# Reading an antibody interface on SdhE, mutation by mutation

An arginine in a loop stands out in this site on the FAD assembly factor SdhE from Alphaproteobacteria, offering a positive tip and a long hydrocarbon stem. The site also includes charged and hydrophobic residues on helices. The binder is an antibody Fv, with chains VH and VL.

Target sequence: MDARRRKLLFRANHRGFKEMDMMMGEFAGKHLDQMDEKALDEFERLLDTDDQDVYGWIIGREQEPEMLQGKVMDMLKAFDLPTHMKEKGLL

Starting design: VH: QVQLVQSGAEVKKPGASVKVSCKASGYTITGYDMNWMRQAPGQGLEWMGWILTFYGIPTYADKFQGRVTFTLDTSISTAYMELSRLRSDDTAVYYCARAGGFDSEEGSAKWGQGTLVTVSS VL: DVVMTQSPLSLPVTLGQPASISCRSSQSLLSSSGNTYLHWYLQKPGQSPQLLIYLASNRDWGVPDRFSGSGSGTDFTLKISRVEAEDVGVYYCMQSAYISDTFGQGTKLEIK

Co-folded model of the target and the binder:
Amino acid sequence: MDARRRKLLFRANHRGFKEMDMMMGEFAGKHLDQMDEKALDEFERLLDTDDQDVYGWIIGREQEPEMLQGKVMDMLKAFDLPTHMKEKGLL
Amino acid sequence: QVQLVQSGAEVKKPGASVKVSCKASGYTITGYDMNWMRQAPGQGLEWMGWILTFYGIPTYADKFQGRVTFTLDTSISTAYMELSRLRSDDTAVYYCARAGGFDSEEGSAKWGQGTLVTVSS
Amino acid sequence: DVVMTQSPLSLPVTLGQPASISCRSSQSLLSSSGNTYLHWYLQKPGQSPQLLIYLASNRDWGVPDRFSGSGSGTDFTLKISRVEAEDVGVYYCMQSAYISDTFGQGTKLEIK
Repeated sequence: MDARRRKLLFRANHRGFKEMDMMMGEFAGKHLDQMDEKALDEFERLLDTDDQDVYGWIIGREQEPEMLQGKVMDMLKAFDLPTHMKEKGLL
Repeated sequence: QVQLVQSGAEVKKPGASVKVSCKASGYTITGYDMNWMRQAPGQGLEWMGWILTFYGIPTYADKFQGRVTFTLDTSISTAYMELSRLRSDDTAVYYCARAGGFDSEEGSAKWGQGTLVTVSS
Repeated sequence: DVVMTQSPLSLPVTLGQPASISCRSSQSLLSSSGNTYLHWYLQKPGQSPQLLIYLASNRDWGVPDRFSGSGSGTDFTLKISRVEAEDVGVYYCMQSAYISDTFGQGTKLEIK
């Protein structure tokens, strides 16, 4: 894992917003290594966005703005956090 | 109107369990996470944990780990808290609460009315 | 756990006068995203708690503007510019910056 990915992984796990620490941290742990540079840029923009807004978009409470639409947002919405955590023995 | 309505008061003996319900109305229960607190008579508020309602994943405060279980039945818009192996110092009012701070009436914080659980021999 | 320390624990106030409540956390409540996860609640006699201030300085919906919150890092203040009879109750600060939420001990505001 290169330096950029290590920094993004650290940021994903240290949001200070407990829903996002859990969900975003696990997502990054699973998918970050397979992201190309465009996906990393999308992911970084989401990490720069208010956590309550991003979480509301992921769980479908509200729709994300067009400028934040993309493959990473789609992957976040489809991420099966409960199954992922059971497979890791965390549930 | 967003409301959280809890089950009624309960009297229990030491060693028993209690299950408090919290029925949500006026919003989709999976749209906001749910916290559980308690307040012993004459004392302050104590956080017991929370559940990620969209995912069904609970987190428990260390003090209650192993004695408390949070569950959710989305088909009836109801969250549950079960506390086992009750002791006299578990006598408290138990609250469910939904997060606020979303800058609207619908997004404002909501607390249930509280459920008194009395544990006495 | 993060320890939240309020002062004073008892606050008698004359109607129409200002009131100020202090809250100190044992660790910084500033997140990497720039938010400060400190909140203020009021529990009126016989009622459930209600949110007054979220993220240190924002009033929840419907909270009167005589309530204001300030502070950063570890030191926080709730102010009431002019106390009214309906403001009687116990005020709690609470942090949600860490995996376990914690409350202060409470400050009982009374009209003297």

Numbering runs sequentially along each chain and follows no antibody scheme. All structures and binding effects here are computed, not measured, and may be mistaken.

## 1. VH T59I

Does the antibody bind SdhE better with VH T59I? Prediction: no, about the same.

In CDR-H2, Thr59 only grazes target Met22, while the more hydrophobic isoleucine rests against it. Elsewhere, CDR-L1 rearranges its contacts, and VH Asp33 and Leu52 lose their packing against target Glu19. The gains and losses may cancel, and the starting design stays.

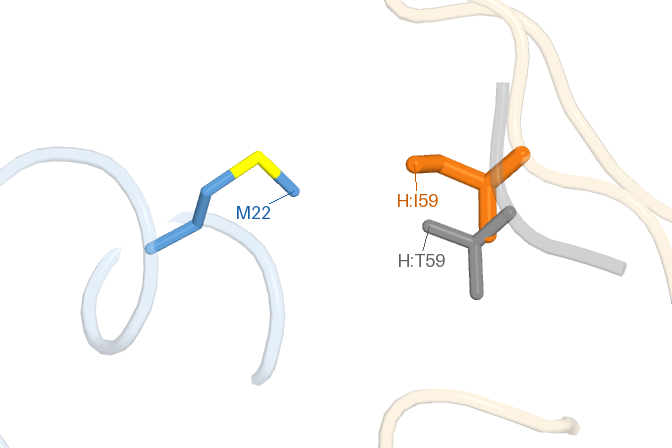
VH T59I beside target Met22, with the old side chain in gray, the new one in orange and the target in blue. Each close-up shows one of several predicted models, with close polar atoms joined by dashes; a bond that most other predictions lack is treated as absent in the text.

## 2. VH I57L

Does VH I57L strengthen the antibody's hold? Prediction: no, binding gets weaker.

Ile57 of CDR-H2 nestles among target Met22, Leu81, Pro82 and Leu91. Leucine is the same size but branches farther from the backbone, which may suit this hydrophobic patch less well. The variant cannot be placed reliably on the target, so that remains a guess. Isoleucine stays.

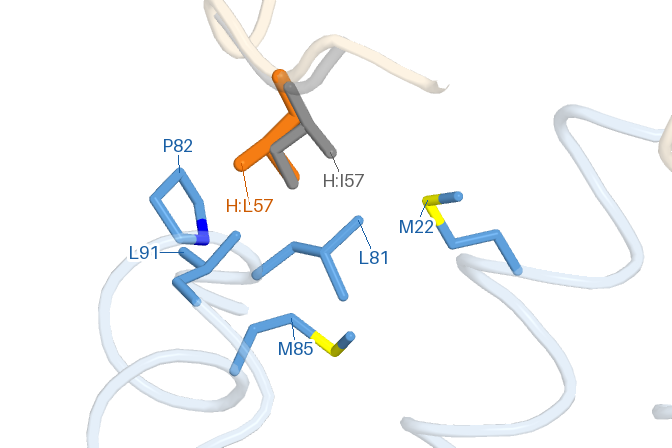
VH I57L with target Met22, Leu81, Pro82, Met85 and Leu91.

## 3. VH G31H

Is the VH G31H variant a stronger or weaker binder than the best design so far? Prediction: stronger.

Gly31 in CDR-H1 hydrogen-bonds through its backbone to target Arg61, the loop arginine. Histidine keeps that bond and adds a ring that lies against the arginine. This extra packing probably explains the gain, and G31H is carried forward.

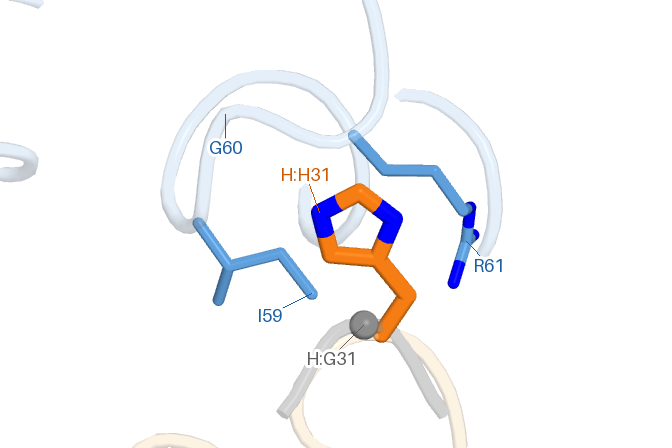
VH G31H with target Ile59, Gly60 and Arg61.

## 4. VH I57L

With VH His31 in place, what's the verdict on VH I57L? Prediction: unfavorable, with weaker binding.

Leucine still reaches target Leu81, Pro82 and Leu91, but loses isoleucine's contact with Met22. The patch seems to care about shape as well as hydrophobicity. The mutation is dropped.

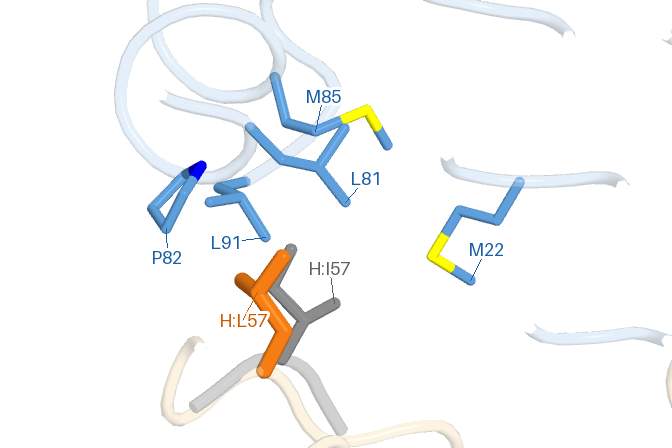
VH I57L among target Met22, Leu81, Pro82, Met85 and Leu91.

## 5. VH Y55V and VL S33A

Does the antibody bind better with VH Y55V and VL S33A together? Prediction: no, far worse.

VH Tyr55 in CDR-H2 spans target Met23, Leu81, Pro82 and the target's own Tyr55. VL Ser33 in CDR-L1 hydrogen-bonds to the backbone of target Arg15. Valine lacks the ring's reach, alanine lacks the hydroxyl, and no trustworthy binding geometry emerges. Either loss could be responsible, and neither mutation is kept.

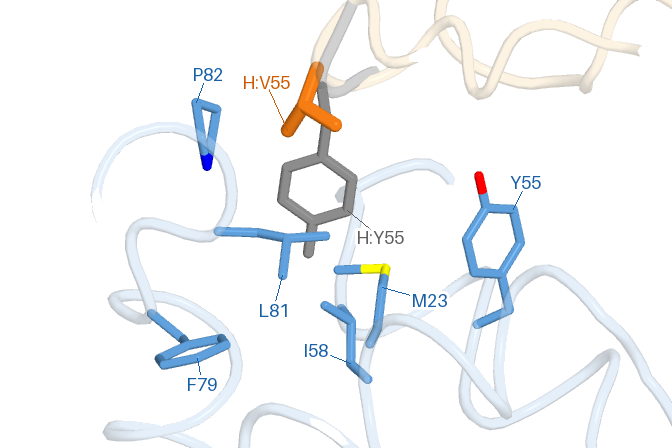
VH Y55V with target Met23, Tyr55, Ile58, Phe79, Leu81 and Pro82.

## 6. VL S31R

Does VL S31R tighten the grip on SdhE? Prediction: yes, it strengthens binding.

Ser31 in CDR-L1 only brushes target Arg15 and Gly16, whereas the longer arginine lies along both and along His14. VL Ser32 gains hydrogen bonds to the target backbone at Arg11 and His14, and VL Ser33 settles against target Arg15, although VH Tyr55 loses target Met23.

Two arginines offer no charge attraction, so the benefit more likely comes from reach and a better-seated loop. S31R joins G31H.

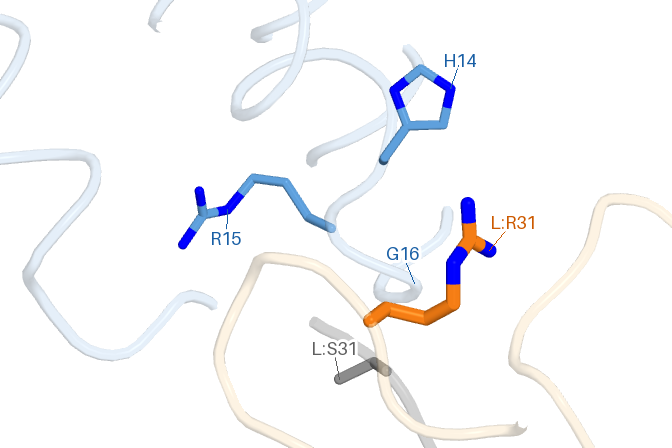
VL S31R with target His14, Arg15 and Gly16.

## 7. VH L52E and VL A97V

Is a variant with VH L52E and VL A97V stronger or weaker than the best design so far? Prediction: much weaker.

Leu52 in CDR-H2 leans on target Glu19 and Tyr55. Glutamate keeps these neighbors and adds target Phe17, but the antibody now sits differently. In CDR-L3, Ala97 skims target Gly16, while Val97 ends up just touching Met85 and Leu90.

Another acid beside target Glu19, which already faces VH Asp33, plausibly causes repulsion, though the valine may share the blame. Both mutations are discarded.

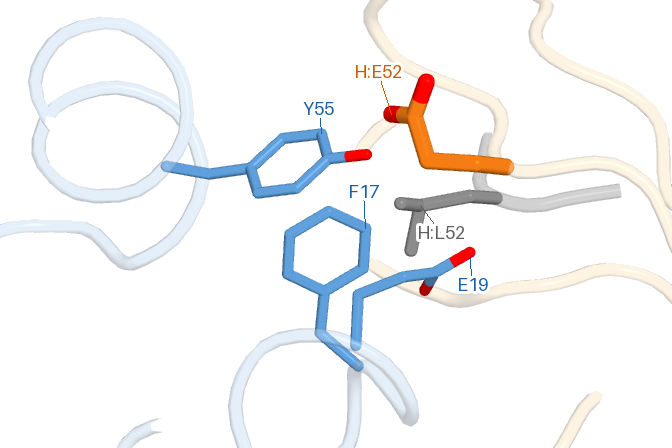
An overlay of VH L52E with target Phe17, Glu19 and Tyr55.

## 8. VL I99L

What's the verdict on VL I99L? Prediction: neutral, with binding essentially unchanged.

Either side chain at this CDR-L3 position hardly reaches target Lys18, so branching probably matters little here. VH Tyr55 regains target Met23 and VH Ile57 picks up Met85, without evident benefit. VL Ile99 remains.

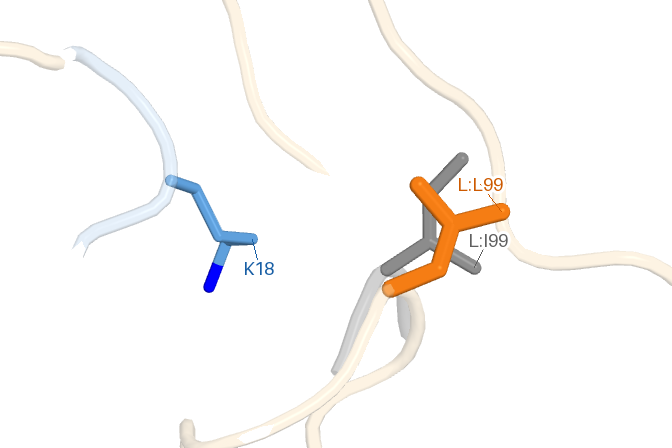
VL I99L beside target Lys18.

## 9. VL S33D

Does the antibody bind better with VL S33D? Prediction: no, about the same.

Serine touches target Arg15 and hydrogen-bonds to its backbone. Aspartate instead meets target Gly16 and comes near the like charge of Asp51. VL Arg31 loses target His14 and Arg15, and VL Ser32 loses its bond to Arg11.

In possible compensation, VH His31 reaches target Gly60, and VH Trp50 and Leu52 reach Met22. The best design so far is unchanged.

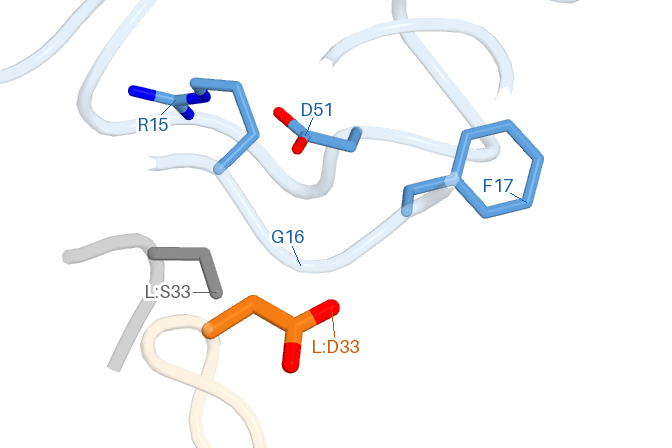
VL S33D with target Arg15, Gly16, Phe17 and Asp51.

## 10. VH H31Y

Does VH H31Y strengthen the hold on the target? Prediction: no, binding stays roughly where it is.

Tyrosine reproduces both the backbone hydrogen bond and the packing that histidine makes with target Arg61, while VH Tyr55 recovers target Met23. Either ring apparently supplies the surface that glycine lacks. Histidine stays.

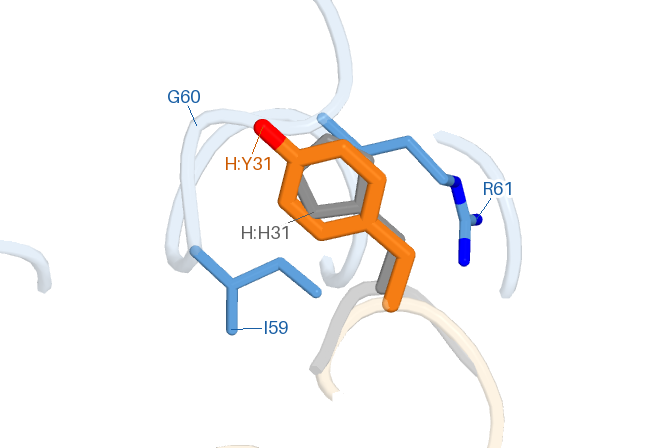
VH H31Y with target Ile59, Gly60 and Arg61.

## 11. VH T30Y and VH F54L

Do VH T30Y and F54L make a stronger or weaker binder than the best design so far? Prediction: a far weaker one.

Position 30 in CDR-H1 makes only glancing contact with target Ile59 as either residue. Position 54 in CDR-H2 rests on that same isoleucine before and after. Elsewhere, VH Asp33 gains a hydrogen bond to target Tyr55, and target Met22 trades VH Ile57 for VH Trp50.

These contacts do not explain so large a drop, and the two mutations cannot be judged separately. Neither is kept.

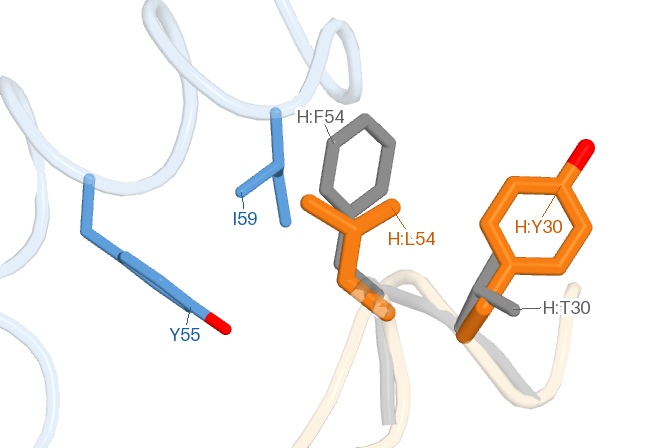
VH F54L and T30Y with target Tyr55 and Ile59.

## 12. VH D33I

What's the verdict on VH D33I? Prediction: strongly unfavorable, with much weaker binding.

Asp33 in CDR-H1 sits against target Glu19, so removing its charge looks helpful on paper. Yet with isoleucine, the model finds no convincing way to seat the antibody. Aspartate may support the loop's shape, or the branched replacement may not fit. The contacts leave this open, and aspartate stays.

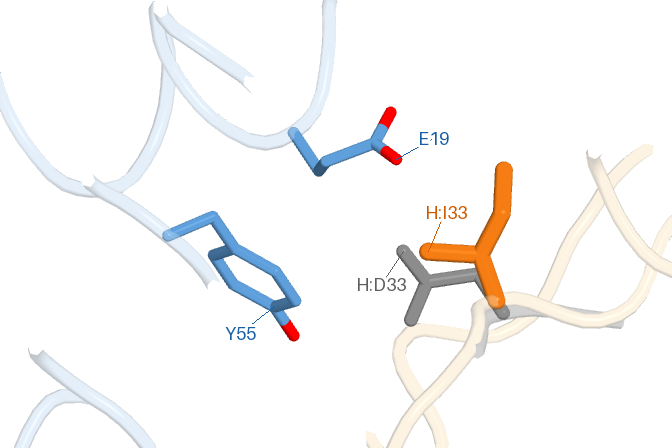
VH D33I with target Glu19 and Tyr55.

## 13. VH L52M and VL S33D

Does the antibody bind better with VH L52M and VL S33D? Prediction: yes, better.

Methionine keeps leucine's contacts with target Glu19 and Tyr55 and extends to Met22. VH His31 gains target Gly60, and VH Tyr55 gains target Met23 and Tyr55. VL Asp33 gives up serine's hydrogen bond and only skims target Arg15, Gly16 and Phe17, while VL Arg31 and Ser32 lose the same contacts as in variant 9.

Because S33D alone is predicted to be neutral, the long, flexible methionine is the likelier source of the gain, though the two may cooperate. Both are carried forward.

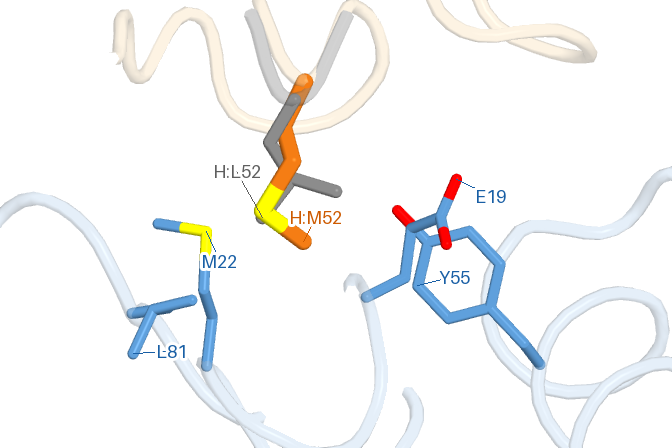
VH L52M with target Glu19, Met22, Tyr55 and Leu81.

## 14. VH I57L

With VH Met52 now in the same loop, does VH I57L strengthen binding? Prediction: no, binding gets far weaker.

Leucine retains target Leu81 and Leu91 but loses Pro82. VH Asp33, Met52 and Tyr55 also lose packing against target Glu19, Met22 and Tyr55, respectively. New hydrogen bonds from VH His31, VH Asp33 and VL Arg31 apparently cannot compensate. Isoleucine's shape again seems to fit better, and it stays.

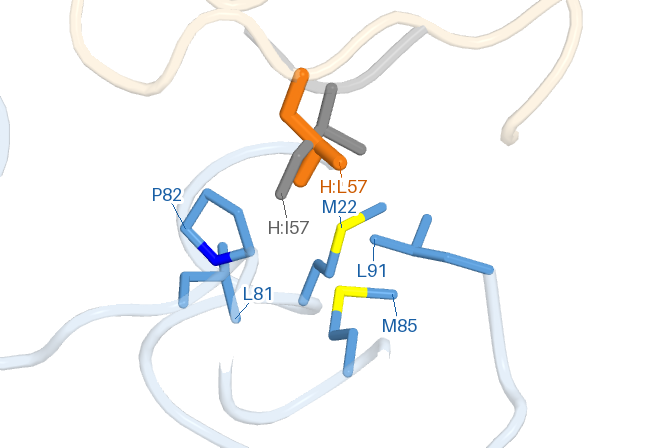
VH I57L beside target Met22, Leu81, Pro82, Met85 and Leu91.

## 15. VH Y55D

Is the VH Y55D variant stronger or weaker than the best design so far? Prediction: much weaker.

The tyrosine covers target Met23, Tyr55, Leu81 and Pro82. With aspartate, the antibody's placement becomes uncertain. A short, charged side chain probably leaves this hydrophobic surface uncovered and is costly to bury. This single mutation also suggests that losing the ring contributes to the result in variant 5. Tyrosine stays.

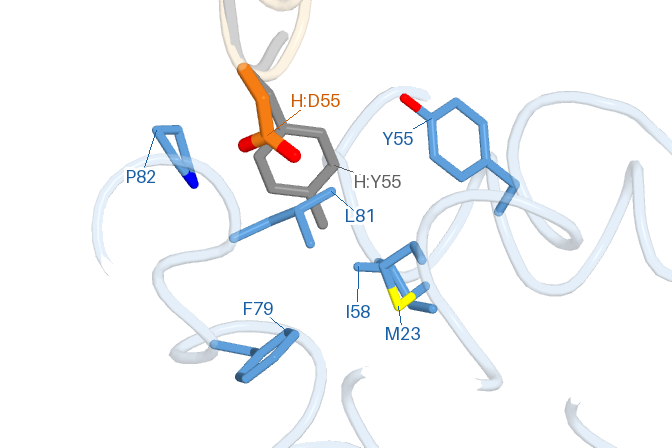
An overlay of VH Y55D with target Met23, Tyr55, Ile58, Phe79, Leu81 and Pro82.

## The resulting design

The best design overall is variant 13, which carries VH G31H and L52M with VL S31R and S33D. It is predicted to bind far better than the starting design, and its interface is modelled with confidence.

Final design: VH: QVQLVQSGAEVKKPGASVKVSCKASGYTITHYDMNWMRQAPGQGLEWMGWIMTFYGIPTYADKFQGRVTFTLDTSISTAYMELSRLRSDDTAVYYCARAGGFDSEEGSAKWGQGTLVTVSS VL: DVVMTQSPLSLPVTLGQPASISCRSSQSLLRSDGNTYLHWYLQKPGQSPQLLIYLASNRDWGVPDRFSGSGSGTDFTLKISRVEAEDVGVYYCMQSAYISDTFGQGTKLEIK

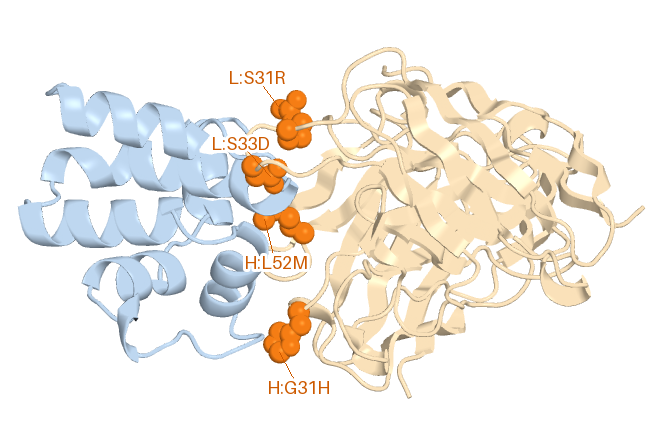
The whole final complex, with the target in pale blue, the binder in pale orange and the side chains that differ from the start as orange spheres.

## What SdhE wants from a binder

The predictions favor a closely fitted, largely hydrophobic CDR-H2. VH Tyr55 lays a broad ring over target Met23, Tyr55, Leu81 and Pro82, and VH Ile57 fits its branched side chain against Leu81, Pro82 and Leu91. A flexible VH Met52 reaches target Met22, while VH Phe54 covers Ile59.

At target Arg61, they favor a ring at VH position 31, either histidine or tyrosine, alongside VH Tyr32 and Phe102. Near target Gly16, they prefer arginine to serine at VL position 31, while VL position 33 accepts serine or aspartate. VH Trp50, VL Ser32, VL Tyr37 and the salt bridge from VL Asp101 to target Lys18 complete the modelled interface, but no variant tests them.

The predictions argue against leucine at VH position 57, a small or charged replacement for VH Tyr55, and isoleucine in place of VH Asp33, despite its acidic neighbor. They also disfavor VH L52E with VL A97V and VH T30Y with F54L, though only as pairs.